Researcher: The target is a peptidylprolyl isomerase from Heterostelium pallidum.

Target sequence: MGVDKVVIKAGNGIKPPKGVTVTVHYIGKLKDGTIFDNSIKKGVPYTFKLGFGKVIKGWDQGVAEMSVGEKAELTITPDLGYGARGIPGVIPGNSVLIFEVELITFK

Starting nanobody, numbered sequentially: QVQLAESGGGLVQPGGSLRLSCSASGGFDGILYVGWYRQAPGKQRELVASIYSIPGDKTNYADSVKGRFTISRDNVEKRVYLEMNNLKPEDTAVYYCNALRDLKDYWGQGTQVTVSS

Here is the predicted structure of the unmutated complex.
């Protein structure tokens, strides 16, 4: 019942433990292909503390299974995203969220 | 269980400003969505502004308040603010803080904003 992960580019096998600060690039989209966010377009990778609810549950779970250098597609069911409620005006209720994530580093 | 408390409402003249504040018990860790809603007499509750993470903080505003209202989060003071400028009589309403945690909605008790000459 977790996030579904499909590896696009293999990493080095070193996975980030809970509590480290991870740095990623990502593209976020809905199931119909609509892009709602893109860190590459912003030109700035995103950094967060892993496993502490700084991101949706699907990210905390999915990124924890990635290794440094890995690029993967995470398919996140609504219960690990924003649920039946969604984000009004931004993400519809019961949305499956699809992220292409690249784990750049952690420290 | 999250307890939300609003403050900063009051009576103001048209063109004036108010700053609403929302606090959450235990702070905003694990809360990836906070919205300000308002409800005027005889009207349905409507979204005014929201701040949410996908990831990183993003903001969204109702068309009627764009350019006049600003939502922000202060992680040191553990508060979410709604700065309301150039207030109009149409902004008169009870304003509610809403937060989403573990896919459950939490609401504050509301704070009255009255814009009148």
């Amino acid at each position: 019942m977790g996030v579904d992960k499909v590896v696009i580019k293999a990493g080095n096998g070193i996975k980030p433990p809970k509590g480290v600060t991870v740095t990623v690039h990502y593209i976020g989209k809905l199931k119909d292909g609509t892009i709602f966010d893109n860190s590459i377009k912003k030109g700035v990778p995103y950094t967060f503390k892993l496993g502490f609810g700084k991101v949706i549950k699907g990210w905390d779970q999915g990124v924890a299974e990635m290794s440094v250098g890995e690029k993967a597609e995470l398919t996140i069911t609504p219960d690990l995203g924003y649920g039946a409620r969604g984000i009004p005006g931004v993400i519809p209720g019961n949305s499956v969220l699809i992220f292409e994530v690249e784990l750049i580093t952690f420290k | 269980q999250v307890q939300l408390a609003e403050s900063g409402g009051g009576l103001v003249q048209p063109g004036g400003s108010l700053r609403l504040s929302c606090s959450a018990s235990g702070g905003f860790d694990g809360i990836l969505y906070v919205g300000w809603y308002r409800q005027a007499p005889g009207k349905q509750r409507e979204l005014v502004a929201s701040i949410y993470s996908i990831p990183g903080d993003k903001t969204n505003y109702a068309d009627s308040v764009k350019g006049r209202f600003t939502i922000s989060r202060d992680n040191v003071e553990k508060r979410v603010y709604l700065e309301m400028n150039n207030l109009k009589p149409e902004d008169t309403a009870v304003y509610y803080c809403n937060a989403l945690r573990d896919l459950k909605d939490y609401w504050g008790q509301g704070t009255q904003v009255t814009v009148s000459s």

Modeller: All structures and outcomes here are predictions, with no measured affinities behind them.

Researcher: In the binder's CDR1, Tyr33 lies against the target's Arg85, Ile87 and Pro88. What does Y33Q do?

Modeller: Predicted affinity decreases. Glutamine keeps the Ile87 contact and hydrogen-bonds to the target's Gly86 backbone, but leaves Arg85 and Pro88. One polar bond probably cannot replace the ring's broad surface.

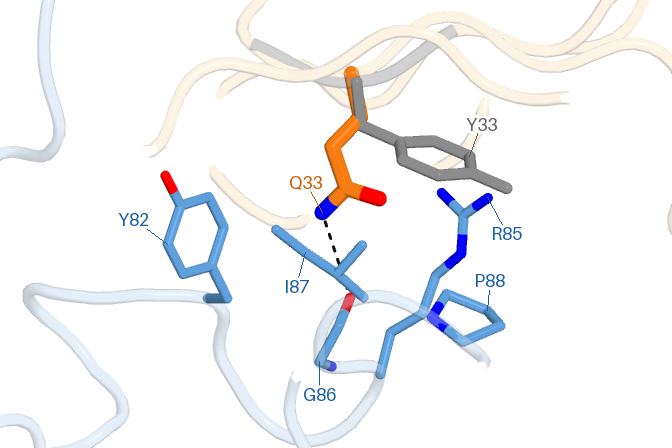
Y33Q near Arg85, Gly86, Ile87 and Pro88, with the old side chain gray, the new one orange and target residues blue. Here and below, any dashes link polar atoms that lie close in one sampled model; some don't hold up in repeat predictions, and the text doesn't count them.

Researcher: Gly56, in CDR2, makes a backbone hydrogen bond to the target's Tyr46. What about G56R?

Modeller: It ranks better and becomes the current lead. Arginine rests against the target's Val44 and Tyr46 and hydrogen-bonds to Tyr26 and the Val44 backbone, so its reach and polar tip probably both help. The binder's Pro55 takes over the bond to Tyr46, and its Leu32 gains one to the target's Tyr82.

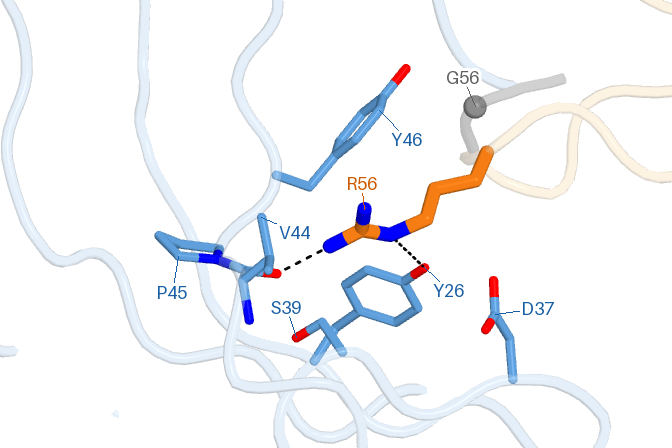
G56R near the target's Tyr26, Val44 and Tyr46.

Researcher: Leu103, in CDR3, touches the target's Asp79, Tyr82 and Gly83. How does L103K fare?

Modeller: The modelled interface deteriorates. Lysine hydrogen-bonds to the Asp79 backbone but leaves Tyr82 and Gly83, and the binder's Leu32 and Leu100 also lose interactions with Tyr82. Nonpolar cover there seems worth more than a charge near Asp79.

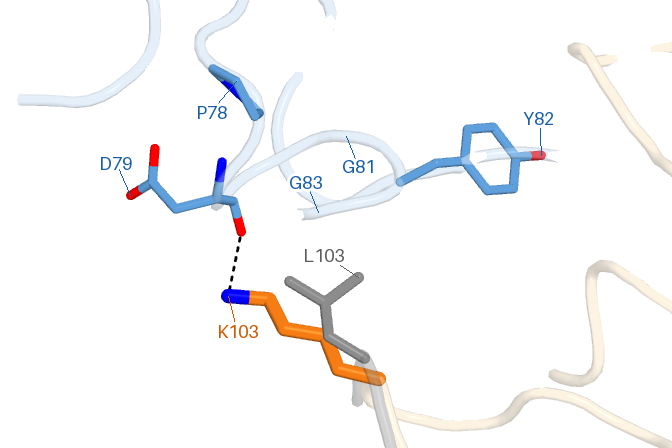
L103K near the target's Asp79, Tyr82 and Gly83.

Researcher: The binder's Ile54 sits among the target's Phe36, Tyr82, Ile91 and Leu97. And I54L?

Modeller: Predicted affinity increases, so it joins G56R in the current lead. Leucine keeps these contacts except Leu97. Its different branching may fit the hydrophobic pocket more comfortably, though the contacts alone don't explain the gain.

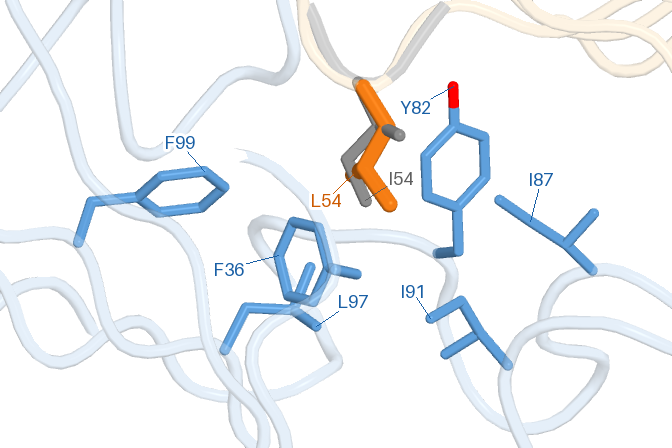
I54L near the target's Phe36, Tyr82, Ile91 and Leu97.

Researcher: What if Y33R replaces the ring lying against the target's Arg85, Ile87 and Pro88?

Modeller: Predicted affinity is far lower, and the binder has no reliable placement. Trading a flat ring for a flexible, charged chain is the likely cause.

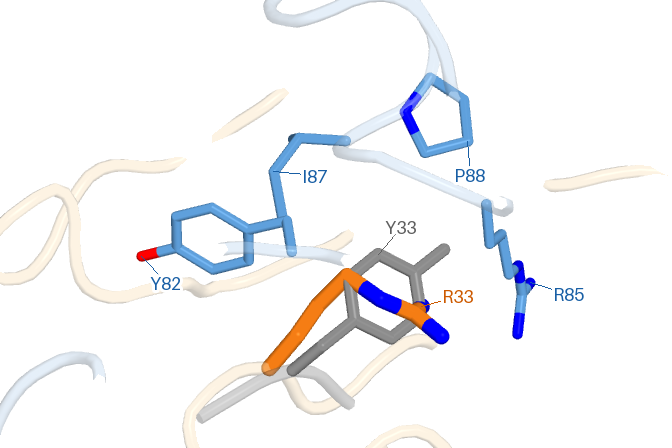
Y33R near the target's Arg85, Ile87 and Pro88.

Researcher: Consider Y52W, P55T, R56K and L100A together. On the target, Tyr52 touches Ile87 and Val90, Pro55 meets Tyr26, Tyr46 and Trp59, Arg56 bonds to Tyr26 and Val44, and Leu100 covers Tyr82 and Arg85.

Modeller: The variant ranks far worse. Trp52 and Thr55 preserve their contacts, with threonine adding a bond to Tyr26. Lys56, however, loses both hydrogen bonds and sits near the target's like-charged Lys42, while Ala100 only grazes Arg85. Those losses may matter, but no mutation can be singled out.

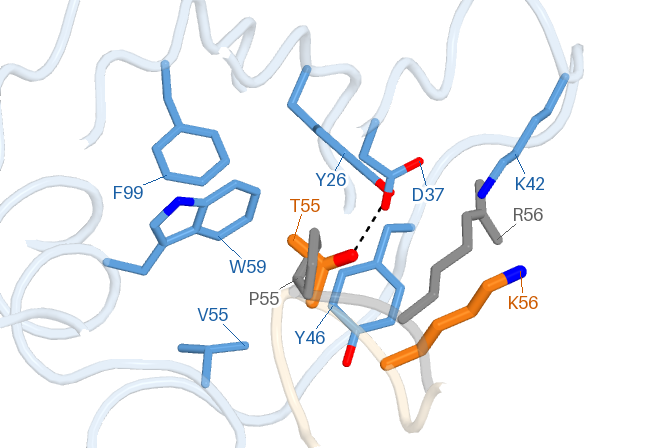
P55T and R56K near the target's Tyr26, Lys42, Tyr46 and Trp59.

Researcher: How about S53I, R56G, K58R and D105E? Ser53's backbone bonds to the target's Tyr82 and Arg56 to its Tyr26 and Val44, while Lys58 and Asp105 form salt bridges with its Asp37 and Arg85, respectively.

Modeller: Predicted affinity decreases sharply. Position 53's bond and both bridges survive, but arginine's bonds at 56 vanish and the binder's Leu32 leaves Tyr82. Undoing G56R plausibly contributes, though the other mutations may too.

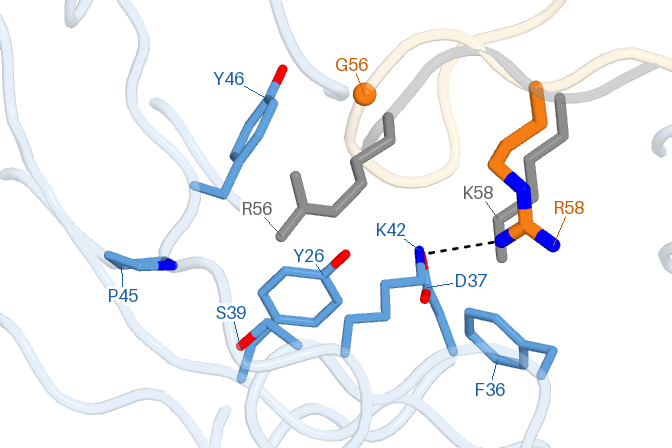
R56G and K58R near the target's Tyr26, Asp37, Lys42 and Tyr46.

Researcher: The binder's Tyr52 leans on the target's Ile87 and Val90. What happens with Y52F?

Modeller: The ranking is about the same, and the current lead stays. Phenylalanine keeps both contacts, suggesting the hydroxyl is dispensable.

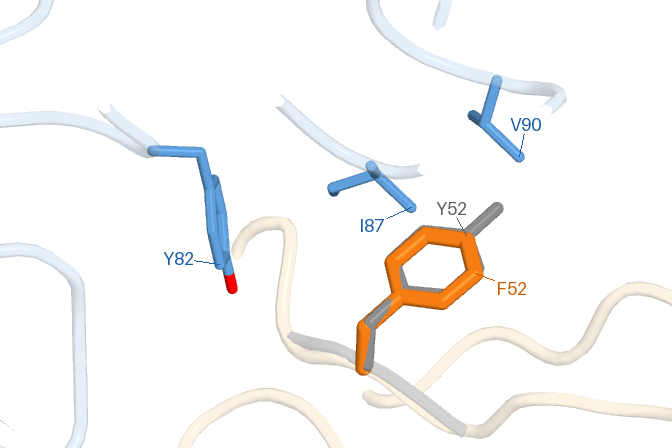
Y52F near the target's Ile87 and Val90.

Researcher: And Y33F, where tyrosine meets the target's Arg85, Ile87 and Pro88?

Modeller: Predicted affinity is essentially unchanged, so it isn't adopted. All these contacts persist, so the ring appears to do the work.

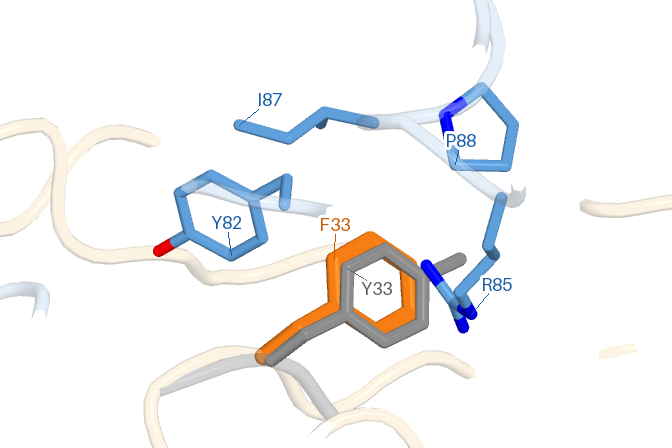
Y33F near the target's Arg85, Ile87 and Pro88.

Researcher: The binder's Lys58 pairs with the target's Asp37 and bonds to its Phe36 backbone. What does K58R do alone?

Modeller: The modelled interface holds level, and lysine stays. Arginine keeps the salt bridge, loses the Phe36 bond and lies near the target's Lys42. Either positive residue seems adequate.

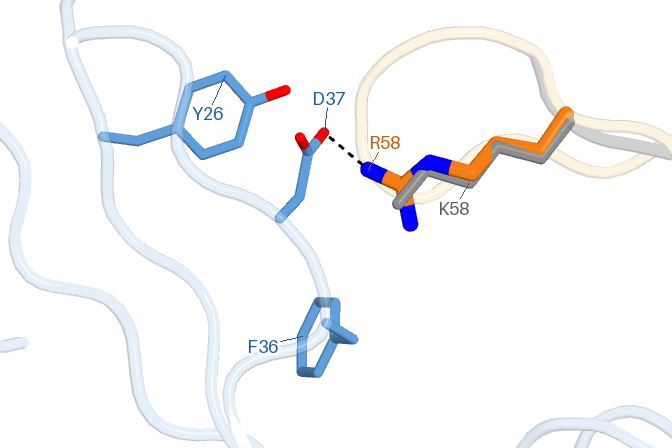
K58R near the target's Phe36 and Asp37.

Researcher: Arg56 bonds to the target's Tyr26 and Val44 and rests on Tyr46. What about R56P?

Modeller: It ranks worse. Proline retains only the Tyr46 contact, and losing the hydrogen bonds probably explains the drop.

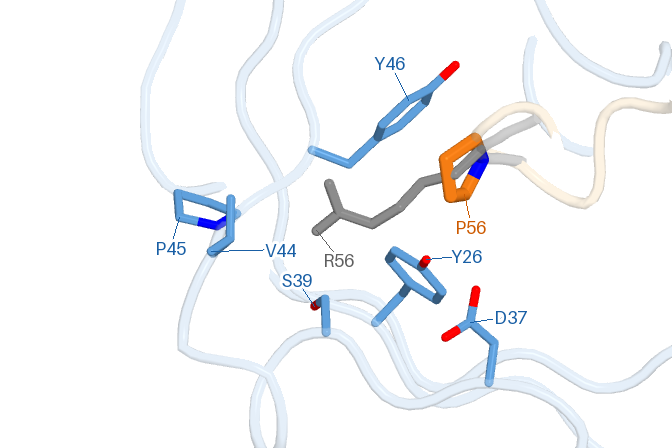
R56P near the target's Tyr26, Val44 and Tyr46.

Researcher: And R56Y, replacing that same arginine?

Modeller: Predicted affinity is lower. Tyrosine touches Tyr46 and bonds to the target's Lys42, but not to Tyr26 or Val44. The binder's Leu54, Lys58 and Asp105 also shed contacts. Bulk and a different hydrogen bond apparently cannot substitute for arginine's arrangement.

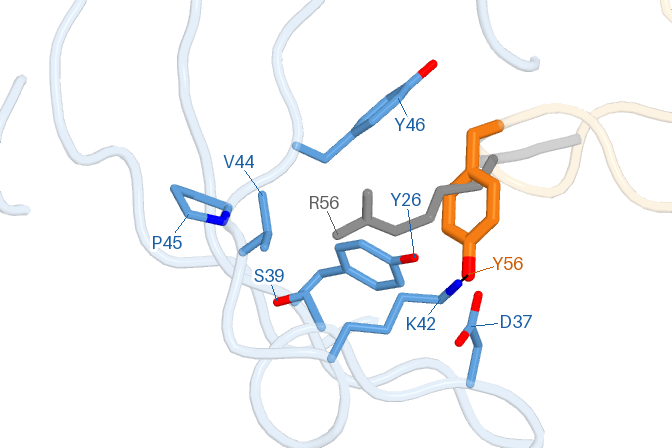
R56Y near the target's Tyr26, Lys42, Val44 and Tyr46.

Researcher: Y33E puts an acid where the ring touches the target's Arg85, Ile87 and Pro88. How does it rank?

Modeller: Far worse, with no dependable model of the complex. Both charges now do badly here, which points to a need for ring packing rather than charge pairing with Arg85.

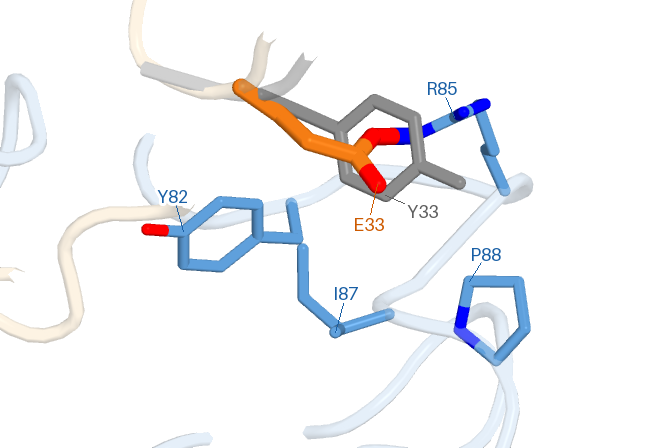
Y33E near the target's Arg85, Ile87 and Pro88.

Researcher: Take Y33W, Y52I, S53M and D105E. The two tyrosines cover the target's loop from Arg85 to Val90, Ser53 bonds to its Tyr82, and Asp105 pairs with its Arg85.

Modeller: The modelled interface deteriorates severely, leaving the binder's position uncertain. Reshaping both aromatic contacts at once may spoil the fit, but there are no trustworthy contacts to confirm that.

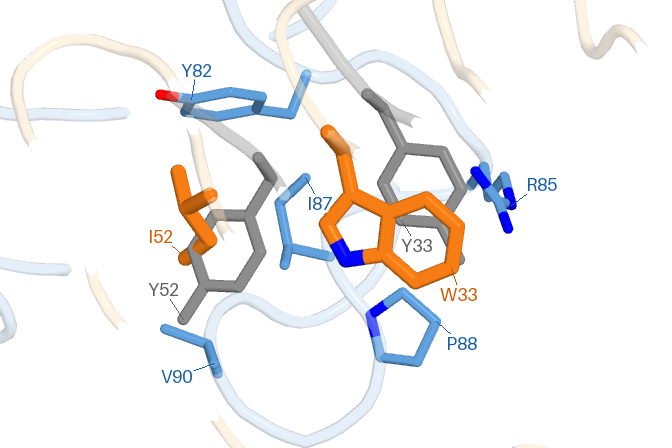
Y33W and Y52I near the target's Arg85, Ile87, Pro88 and Val90.

Researcher: What about D29G, G30A, L100Y and D102N? Asp29 and Asp102 pair with the target's Lys54 and Lys57, respectively, Gly30 brushes its Gly53, and Leu100 covers its Tyr82 and Arg85.

Modeller: Predicted affinity hardly moves, and the current lead stands. Both salt bridges go, but Gly29's backbone and the binder's Glu77 engage Lys54. Tyr100 keeps leucine's contacts and bonds to the Tyr82 backbone, while Ala30 makes little contact. The bridges may be dispensable, or gains may offset losses.

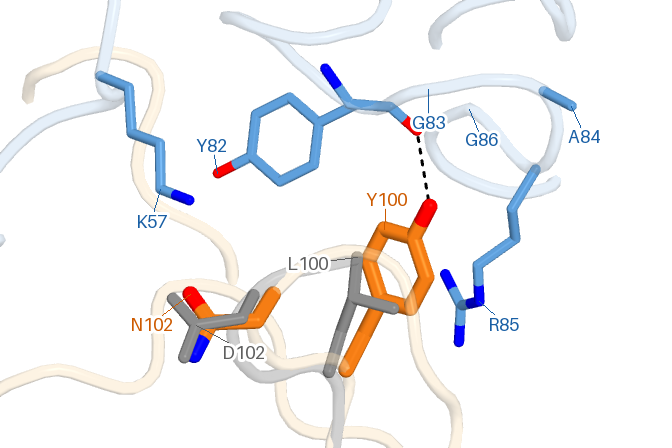
L100Y and D102N near the target's Lys57, Tyr82 and Arg85.

Researcher: Now G30S, L32G, P55S and K58R. On the target, Gly30 skims Gly53, Leu32 contacts Val55, Ile56 and Tyr82, Pro55 sits among Tyr26, Tyr46 and Trp59, and Lys58 pairs with Asp37.

Modeller: Predicted affinity is much lower, and no convincing bound arrangement emerges. K58R alone is neutral, so I suspect the nonpolar surface lost at 32 and 55, although neither mutation is isolated.

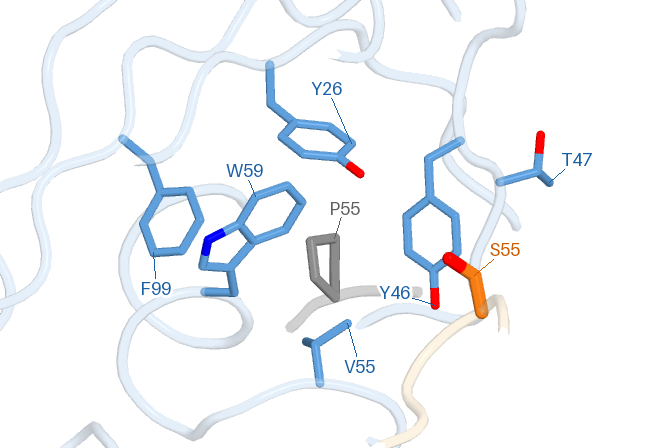
P55S near the target's Tyr26, Tyr46 and Trp59, with the variant laid onto the earlier design's pose.

Researcher: How do Y33F, Y52F, S53E and D57E fare together? Tyr33 touches the target's Arg85, Ile87 and Pro88, and Tyr52 its Ile87 and Val90. Ser53's backbone bonds to its Tyr82, and Asp57 has no lasting contact.

Modeller: The modelled interface improves, making this the current lead. The mutated positions keep their contacts, and Glu57 still has no steady partner. The binder's Leu54 gains the target's Ile87, while Lys58 loses its Phe36 bond. Each phenylalanine is neutral alone, so the glutamates or the combination may be responsible, but the contacts don't settle it.

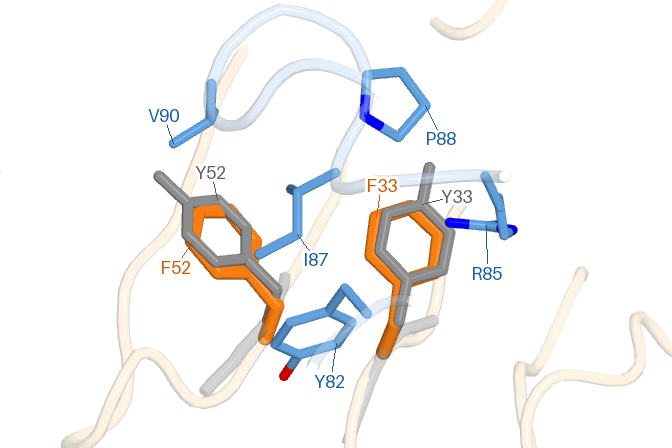
Y33F and Y52F near the target's Arg85, Ile87, Pro88 and Val90.

Researcher: Which design is best overall?

Modeller: That one, carrying Y33F, Y52F, S53E, I54L, G56R and D57E. It ranks far better than the start, with a confidently predicted interface.

Final sequence: QVQLAESGGGLVQPGGSLRLSCSASGGFDGILFVGWYRQAPGKQRELVASIFELPREKTNYADSVKGRFTISRDNVEKRVYLEMNNLKPEDTAVYYCNALRDLKDYWGQGTQVTVSS

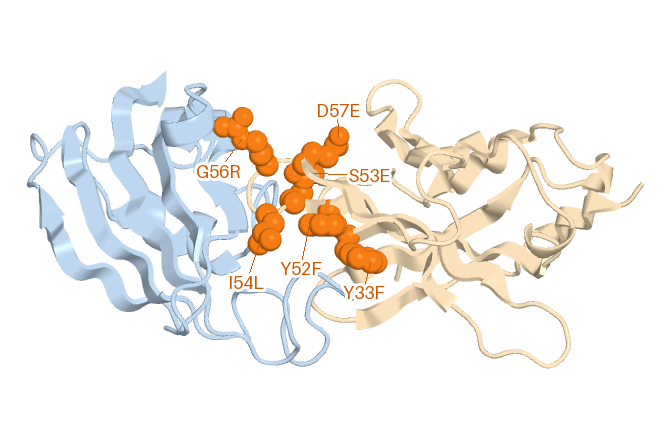
The final complex, with the target pale blue, the binder pale orange and side chains that differ from the start as orange spheres.

Researcher: What does this target want from a binder?

Modeller: The predictions favor a hydrophobic core edged with polar bonds. In CDR2, that means leucine at 54 against the target's Phe36, Ile87 and Ile91, and arginine at 56 bonding to Tyr26 and the Val44 backbone. Tyrosine or phenylalanine at 33 and 52 suits the target's loop from Arg85 to Val90, and leucine at 103 covers its Tyr82. Lysine or arginine at 58 pairs with the target's Asp37. The binder's Leu32, Pro55 and Asp105 also look worth keeping, though they change only in combinations.

The predictions disfavor glutamine or charged residues at 33, lysine at 103, and glycine, proline or tyrosine at 56. A new hydrogen bond tends not to repay the loss of established packing.